Biochemist: The target is the ribosomal silencing factor RsfS from Bacillota: MKETIDAQVKGILETLYDKKALNILAIPVGDKTVLADWFIVCSGRATPQVKALCDELEDKAAGFGLTLRRREGYAEARWIVLDYGDILVHIFHPEERQYYNMEHLWDTDNGTIRYSEQRDAELR

The starting nanobody, numbered sequentially along its chain, is: QVQLVESGGGLVQPGGRLRLSCAASGFTFSTALVQWYRQSPGTERELVAAIFPGDAFADYGDSVKGRFTISRDNAKTTVYLEMNSLKPEDTATYYCSAIRNGKEYWGRGTQVTVSS

Folding the sequences together gives this model.
Amino acid sequence: MKETIDAQVKGILETLYDKKALNILAIPVGDKTVLADWFIVCSGRATPQVKALCDELEDKAAGFGLTLRRREGYAEARWIVLDYGDILVHIFHPEERQYYNMEHLWDTDNGTIRYSEQRDAELR
Amino acid sequence: QVQLVESGGGLVQPGGRLRLSCAASGFTFSTALVQWYRQSPGTERELVAAIFPGDAFADYGDSVKGRFTISRDNAKTTVYLEMNSLKPEDTATYYCSAIRNGKEYWGRGTQVTVSS
Repeated sequence: MKETIDAQVKGILETLYDKKALNILAIPVGDKTVLADWFIVCSGRATPQVKALCDELEDKAAGFGLTLRRREGYAEARWIVLDYGDILVHIFHPEERQYYNMEHLWDTDNGTIRYSEQRDAELR
Repeated sequence: QVQLVESGGGLVQPGGRLRLSCAASGFTFSTALVQWYRQSPGTERELVAAIFPGDAFADYGDSVKGRFTISRDNAKTTVYLEMNSLKPEDTATYYCSAIRNGKEYWGRGTQVTVSS
């Protein structure tokens, strides 16, 4: 029996937050596409941090029961995609995130987890 | 007003190739997620391919990996599906779908028939 997808999503979100990623979202996309169940979106401050976020996730993913199928965009580190099958992780440079406006592809009031805001509020 | 129009379907022999087009109008095409789905009689609609905004990522259904290629031309506001090594099981109605601003748009479909 596989671990639930929510636990895997939570593990990814915690990893990104602890590694200081910005504007972390988990968007449930399964109702509008079969491409994945979740898109996870975050930013690094600059390309070195974008790579570091990717590296940290790759280091931790097996512990969540995740197998990487494919990685795109690592060399340029302006938009990295980590394909874990049911979960696609998108790590952006801030300029690319603003230009593509990825989070607005989906209805943002449809179960989107605004993780950075949630965790920042917990620390107050 | 959003419109998606598929074209390029037809009858082809096994092993053949086709190129489908999905012409889009009425929205900001360059930042949309565009997908191809297909459906055969008696089956559920299945994902064939998807292309994200820009050039960051394209993905494919398991049954078409290595044979089909999705691409986009933002100047022509068109997404293409190049289909190679076609098999009888690729016979289906092929639909273009676009997602933008939380809304999902569909074309009317184009028929692909692979038969000797």

Structural biologist: The structures and binding effects are all computed, with no experimental test behind them.

Biochemist: What's the likely effect of L33K/G54W? The binder's L33, in CDR1, rests on target W106, while G54, in CDR2, grazes target Y100.

Structural biologist: Likely a large loss in binding, with no reliable pose. A charge beside tryptophan or bulk in place of glycine could be responsible.

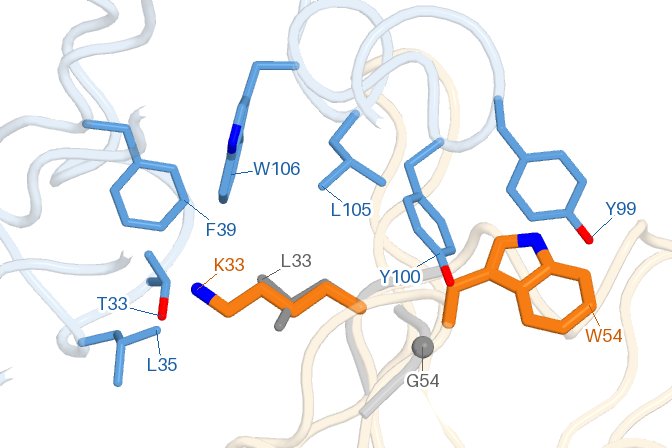
L33K/G54W overlaid on the earlier pose near target Y100 and W106, with old side chains gray, new ones orange and target residues blue. These views use one predicted model apiece and draw its polar contacts as dashes; the text counts only contacts that most of the models share.

Biochemist: Would F57H/I99T give me a better binder? In CDR2, F57 lies across target R70, E72, V81, D83 and L88; in CDR3, I99 meets target W106.

Structural biologist: No, a far worse one is predicted, and its placement is uncertain. Both mutations reduce hydrophobic surface, which may undermine packing.

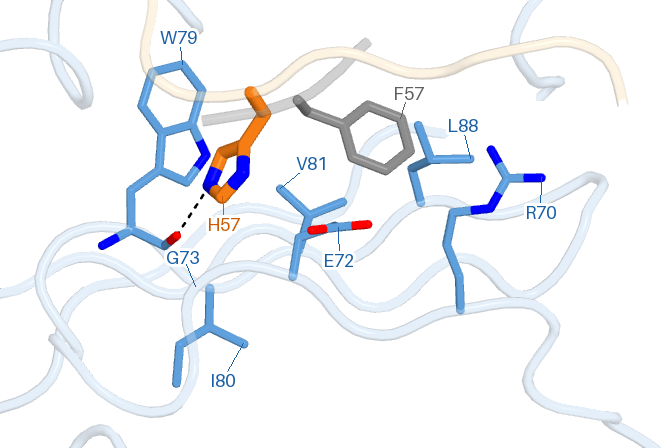
F57H with target R70, E72, V81 and L88.

Biochemist: Is N101L/G102K worth it? Both CDR3 residues make backbone hydrogen bonds to target H104, and G102 also bonds to target L105.

Structural biologist: Probably, yes. A gain is predicted, making this the working design. L101 loses its bond, but K102 keeps the backbone pairing and adds packing against target W106 and D107, which may compensate.

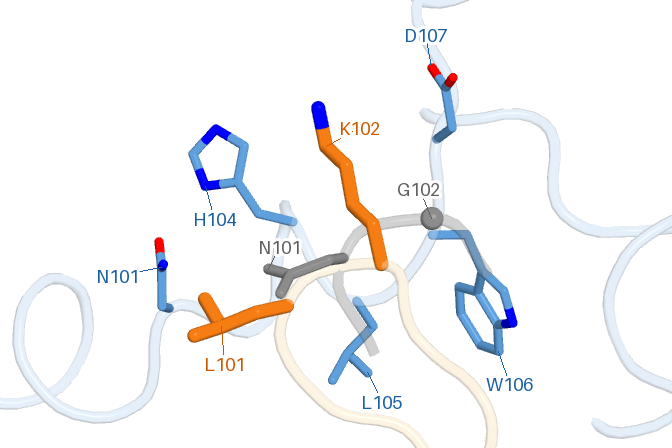
N101L/G102K with target H104, L105, W106 and D107.

Biochemist: How does S30T/F52H/A56V affect the bound state? CDR1's S30 brushes target Y99 and Y100. In CDR2, F52 contacts target L35, F39, W79, L88 and H90, and A56 skims target E72.

Structural biologist: It is predicted to be greatly destabilised, without a dependable pose. Polar histidine may suit that mostly hydrophobic patch poorly, though its effect isn't isolated.

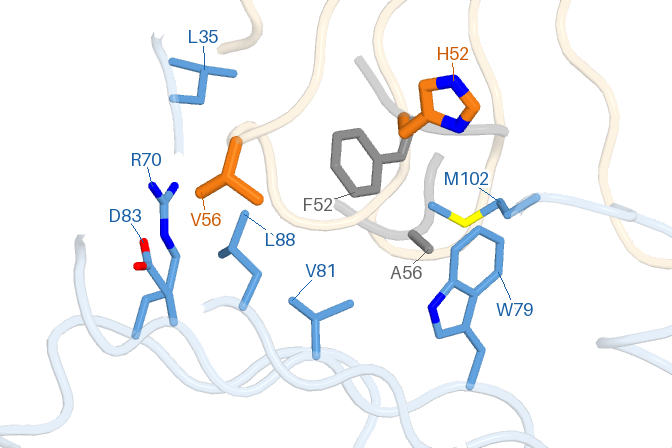
F52H/A56V with target L35, W79, V81 and L88.

Biochemist: Summarise the binding consequence of S30D/F52L/K102G. S30 and F52 sit as before, and K102 touches target H104 through D107.

Structural biologist: Greatly enhanced predicted binding, so this becomes the working design. D30 hydrogen-bonds to and packs against target Y99, L52 retains target L35, F39 and W79, and G102 keeps the backbone bonds. Binder Q35 also gains a hydrogen bond to the target K32 backbone and packing on target T33. The new polar contacts may help, but the mutations share the credit.

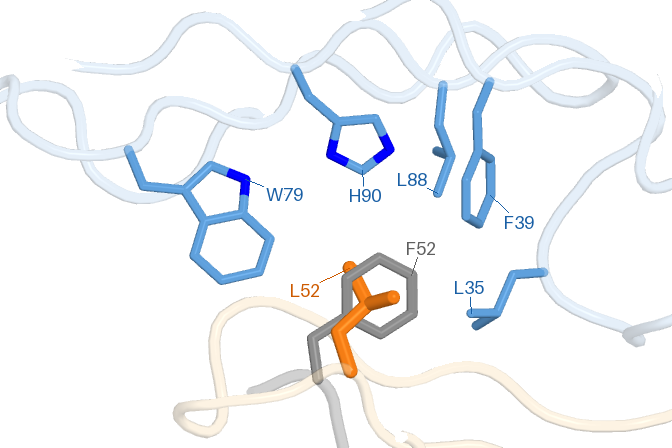
F52L with target L35, F39, W79, L88 and H90.

Biochemist: How would L52F/F57Y/L101G change the interaction? L52 has those hydrophobic partners, F57 spans target L35, R70, V81, D83 and L88, and L101 only grazes target N101, H104 and L105.

Structural biologist: It would weaken it greatly, by prediction. Y57 hydrogen-bonds to target R70 and D83, and F52 reaches target L88, H90 and M102. However, binder Q35 loses its recent gains and L33 leaves target L105, suggesting the binder sits less well overall.

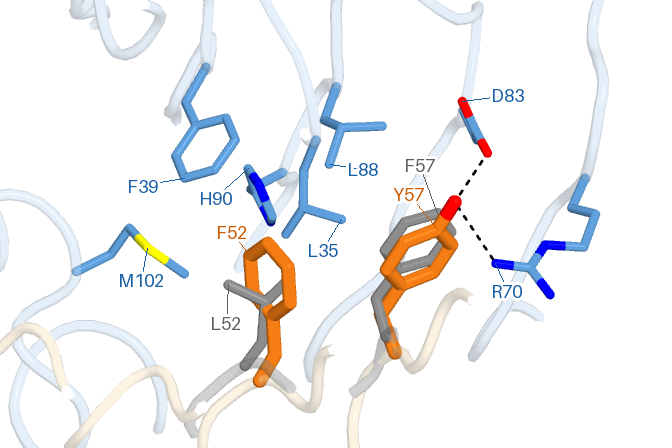
L52F/F57Y with target L35, R70, D83, L88 and H90.

Biochemist: What should I expect from L33I/D59Y? L33 touches target L105 and W106. CDR2's D59 forms salt bridges with target R69 and R70, though target D83 is close.

Structural biologist: Likely a large loss. I33 adds target L35 and F39, but Y59 merely packs on target L35, and binder Q35's contacts with target K32 and T33 thin out. Losing the salt bridges is a plausible cause.

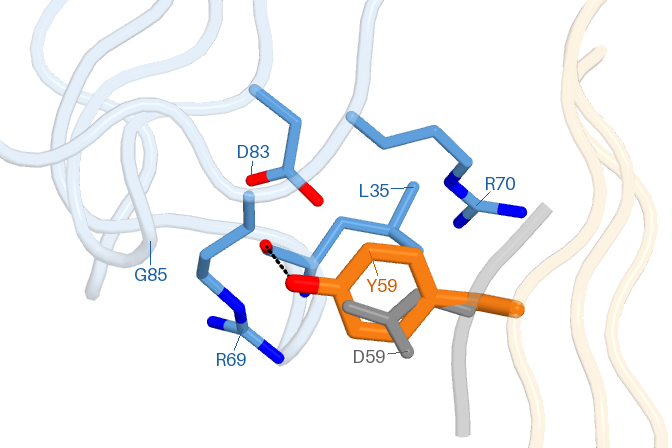
D59Y with target L35, R69, R70 and D83.

Biochemist: Would ordering D30S/L33N/A56L get me a better binder? D30 bonds to target Y99, L33 meets target L105 and W106, and A56 now rests on target W79.

Structural biologist: No, a much worse one is expected. S30 keeps the hydrogen bond and L56 adds target E72 and V81. But N33 loses target L105, binder L52 loses target F39, and binder P53 loses target W79. Disrupted hydrophobic packing may outweigh the additions.

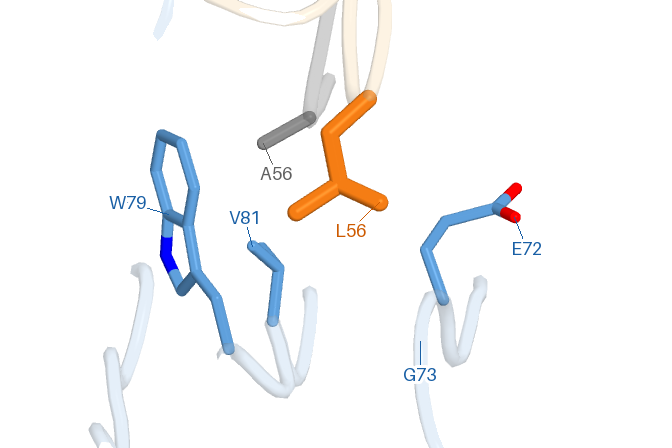
A56L with target E72, W79 and V81.

Biochemist: I'm thinking about L33I/P53K/L101R. L33 lies on target L105 and W106, CDR2's P53 on target W79 and Y100, and L101 makes little contact. Worth it?

Structural biologist: Not for binding; little change is expected, so the working design stays. I33 reaches target L35, F39 and M102, while K53 and R101 hydrogen-bond to the backbone of target W79 and Y100, respectively. Meanwhile binder T31 loses target Y99 and Y100, and L52 loses target L35. The trades may cancel.

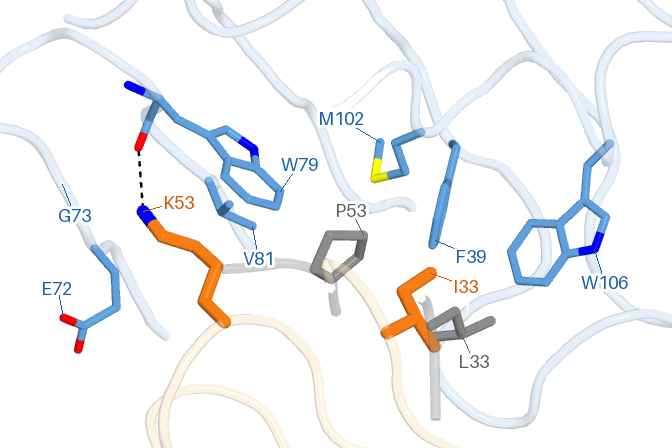
L33I/P53K with target F39, W79, M102 and W106.

Biochemist: How would you characterise the bound state with G54S/L101P? G54 just brushes target Y100, and L101 the target loop around H104.

Structural biologist: Strongly destabilised in the prediction, with no trustworthy placement. Proline could distort the backbone next to binder G102, which pairs with that loop, though serine may contribute.

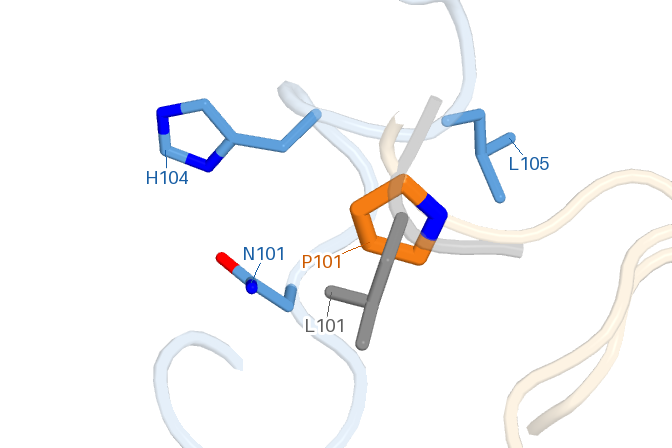
L101P overlaid on the earlier pose beside target N101, H104 and L105.

Biochemist: What is the binding consequence of G54L/L101N, at those same lightly engaged positions?

Structural biologist: Enhanced predicted binding, and this is the new working design. L54 packs on target W79 and V81, and the restored binder N101 hydrogen-bonds to target N101. Binder L52 gives up target F39 and W79, and D30 packs less on target Y99. Leucine on a hydrophobic surface and an amide facing an amide both make sense, and either could drive the gain.

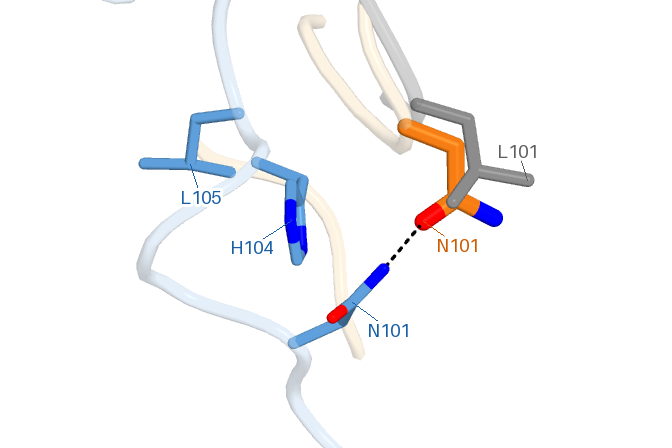
L101N with target N101, H104 and L105.

Biochemist: How would L54Y/F57Y/A58K change things? L54 covers target W79 and V81, F57 lies across the target strands around R70 and D83, and CDR2's A58 makes a backbone hydrogen bond with target R70.

Structural biologist: The modelled interaction weakens. Y54 gains target E72 and a bond to the target G73 backbone but leaves V81. Y57 keeps the same partners, while K58 loses the R70 bond. That loss, with a positive charge near arginine, may explain it.

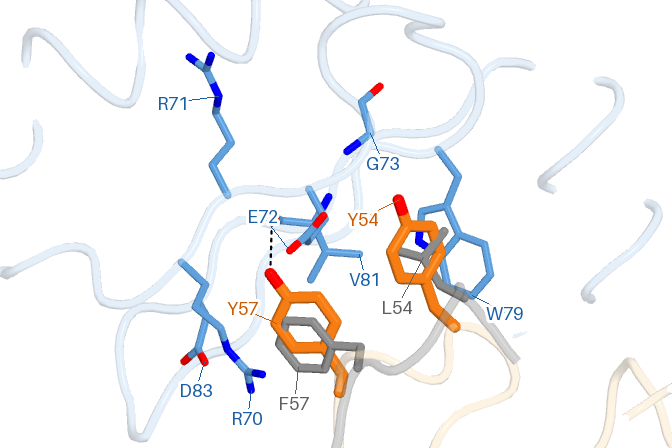
L54Y/F57Y with target R70, E72, G73, W79 and V81.

Biochemist: What's the likely effect of L33G/A50I/R100L? L33 packs on target L105 and W106, CDR2's A50 touches target L35, and CDR3's R100 hydrogen-bonds to the target Y99 backbone.

Structural biologist: Likely a large loss. I50 reaches target W106, but G33 and L100 only graze target L105, and binder Q35 loses its hold on target K32 and T33. Several anchors disappear together, so the blame can't be assigned.

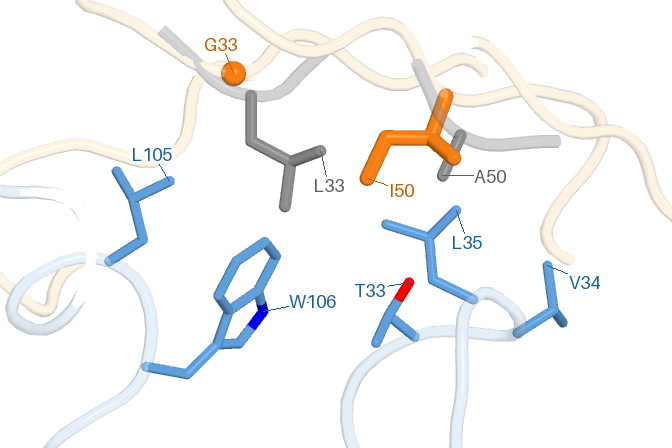
L33G/A50I with target T33, L35, L105 and W106.

Biochemist: Would A50F/L52G be a better binder? Both residues currently contact target L35.

Structural biologist: No, it is predicted to be far worse, with no convincing pose. Phenylalanine may crowd target L35, while glycine removes a side chain that covers it.

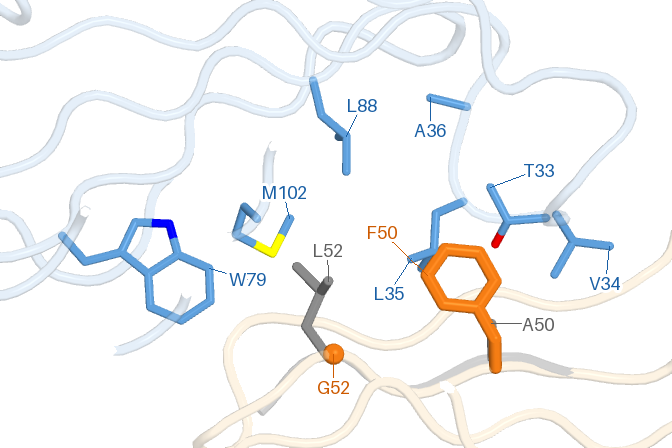
A50F/L52G overlaid on the earlier pose near target V34, L35 and W79.

Biochemist: Is F57L/D59N worth trying? F57 spans target R70, E72, V81, D83 and L88; D59 touches target L35 and pairs with target R69 and R70.

Structural biologist: Probably not; binding is predicted to fall. L57 no longer reaches target D83 or L88, and N59 trades the salt bridges for a bond to the target V34 backbone. Binder D30 and G102 also lose bonds to target Y99 and H104, respectively. Both the ring and the charge may matter.

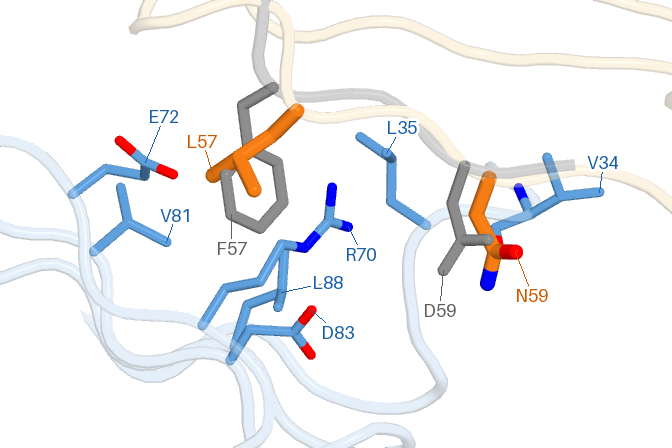
F57L/D59N with target V34, R70, D83 and L88.

Biochemist: What happens to the bound state with L52Q/D59N/I99V? L52 meets target L35, D59 the target arginines, and I99 target L105 and W106.

Structural biologist: It is predicted to be severely destabilised, leaving the pose unresolved. Reduced hydrophobic contact probably compounds the lost charge.

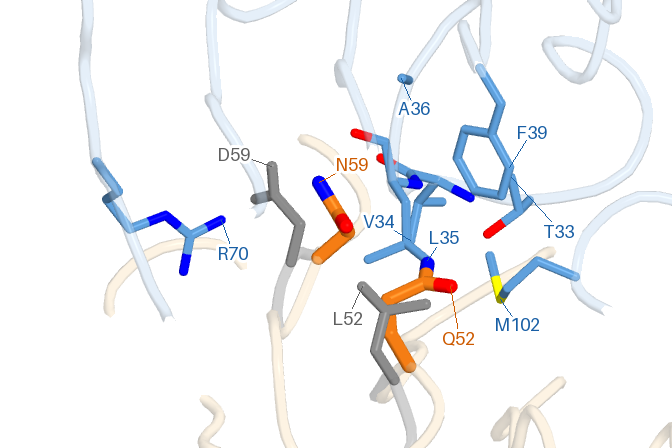
L52Q/D59N overlaid on the earlier pose near target L35, F39 and R70.

Biochemist: Summarise D30S/F57Y for binding. D30 hydrogen-bonds to target Y99, and F57 covers its patch around target R70 and V81.

Structural biologist: Reduced predicted binding. S30 loses the bond. Y57 hydrogen-bonds to target D83 and touches target L35, but leaves E72 and V81. Tyrosine here has accompanied a loss each time, although never as a lone mutation.

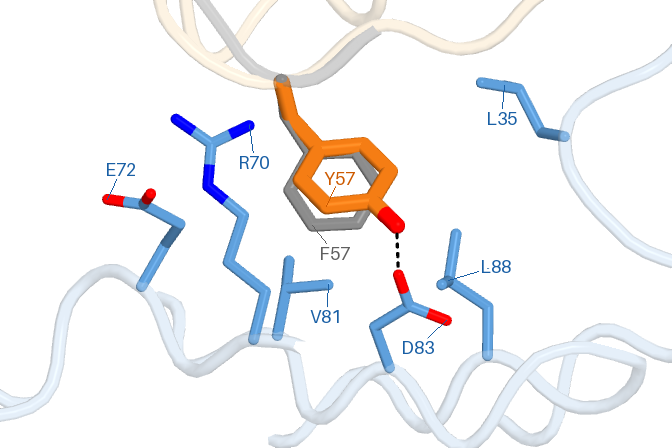
F57Y with target L35, R70, E72, V81 and D83.

Biochemist: How would L52Q/D59E alter the interaction? L52 rests on target L35, and D59 pairs with target R69 and R70.

Structural biologist: It would weaken it sharply in the model, and no credible pose emerges. The charge survives this time, so polar glutamine beside target L35 is a suspect, though glutamate's extra length could also hurt.

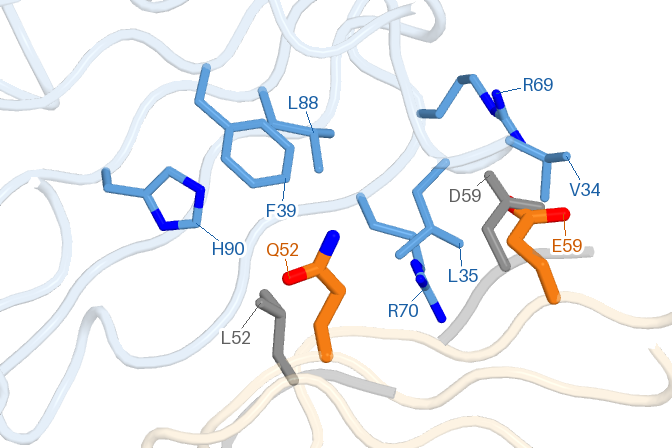
L52Q/D59E with target L35, F39, R69 and R70.

Biochemist: What's the likely effect of A50I/I99L? A50 contacts target L35, and I99 contacts target L105 and W106.

Structural biologist: Likely a large loss. Both keep their partners, so their own contacts don't explain it. Binder Q35, however, lets go of target K32 and T33, as in the other A50I mutant. Extra bulk at position 50 may displace it.

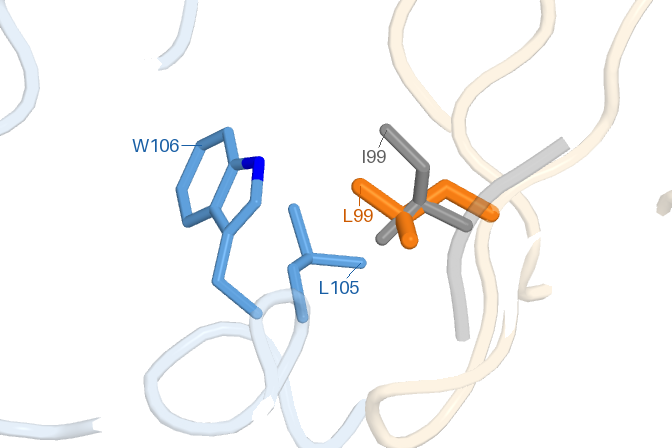
I99L with target L105 and W106.

Biochemist: Which design is best overall, and what does this target want?

Structural biologist: The best carries S30D/F52L/G54L, with positions 101 and 102 back at their starting residues. It has a confidently modelled interface and is predicted to bind far better than the start: QVQLVESGGGLVQPGGRLRLSCAASGFTFDTALVQWYRQSPGTERELVAAILPLDAFADYGDSVKGRFTISRDNAKTTVYLEMNSLKPEDTATYYCSAIRNGKEYWGRGTQVTVSS

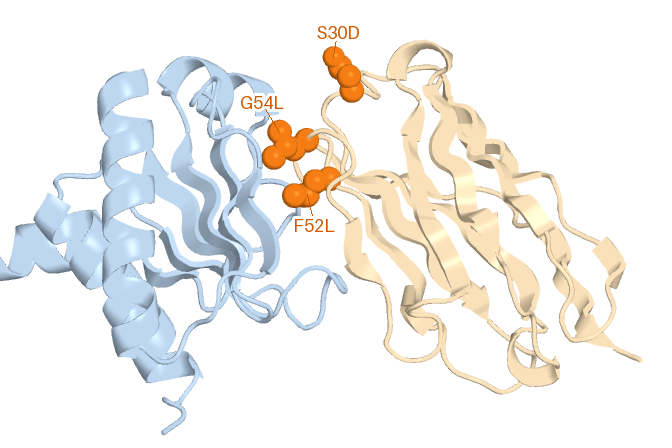
The final complex, with the target pale blue, the binder pale orange and side chains that differ from the start as orange spheres.

Structural biologist: The predictions favor hydrophobic side chains on the target's nonpolar patches: binder L33 and I99 on L105 and W106, a small A50 and L52 on L35, L54 on W79 and V81, and F57 across the strands bearing R70, V81 and L88.

Around these, they favor binder D59 paired with target R69 and R70, D30 bonded to target Y99, and Q35 bonded to target K32 and T33. CDR3 should keep its backbone pairing with target H104 and L105, which either glycine or lysine at binder position 102 supports.

They argue against polar residues or glycine at binder positions 33 and 52, bulk at 50, proline at 101, and replacing F57, D59 or I99. Each mutation comes in combination, so these preferences remain inferences. Extra local contacts often fail to pay off when existing ones, particularly those of binder Q35, are lost.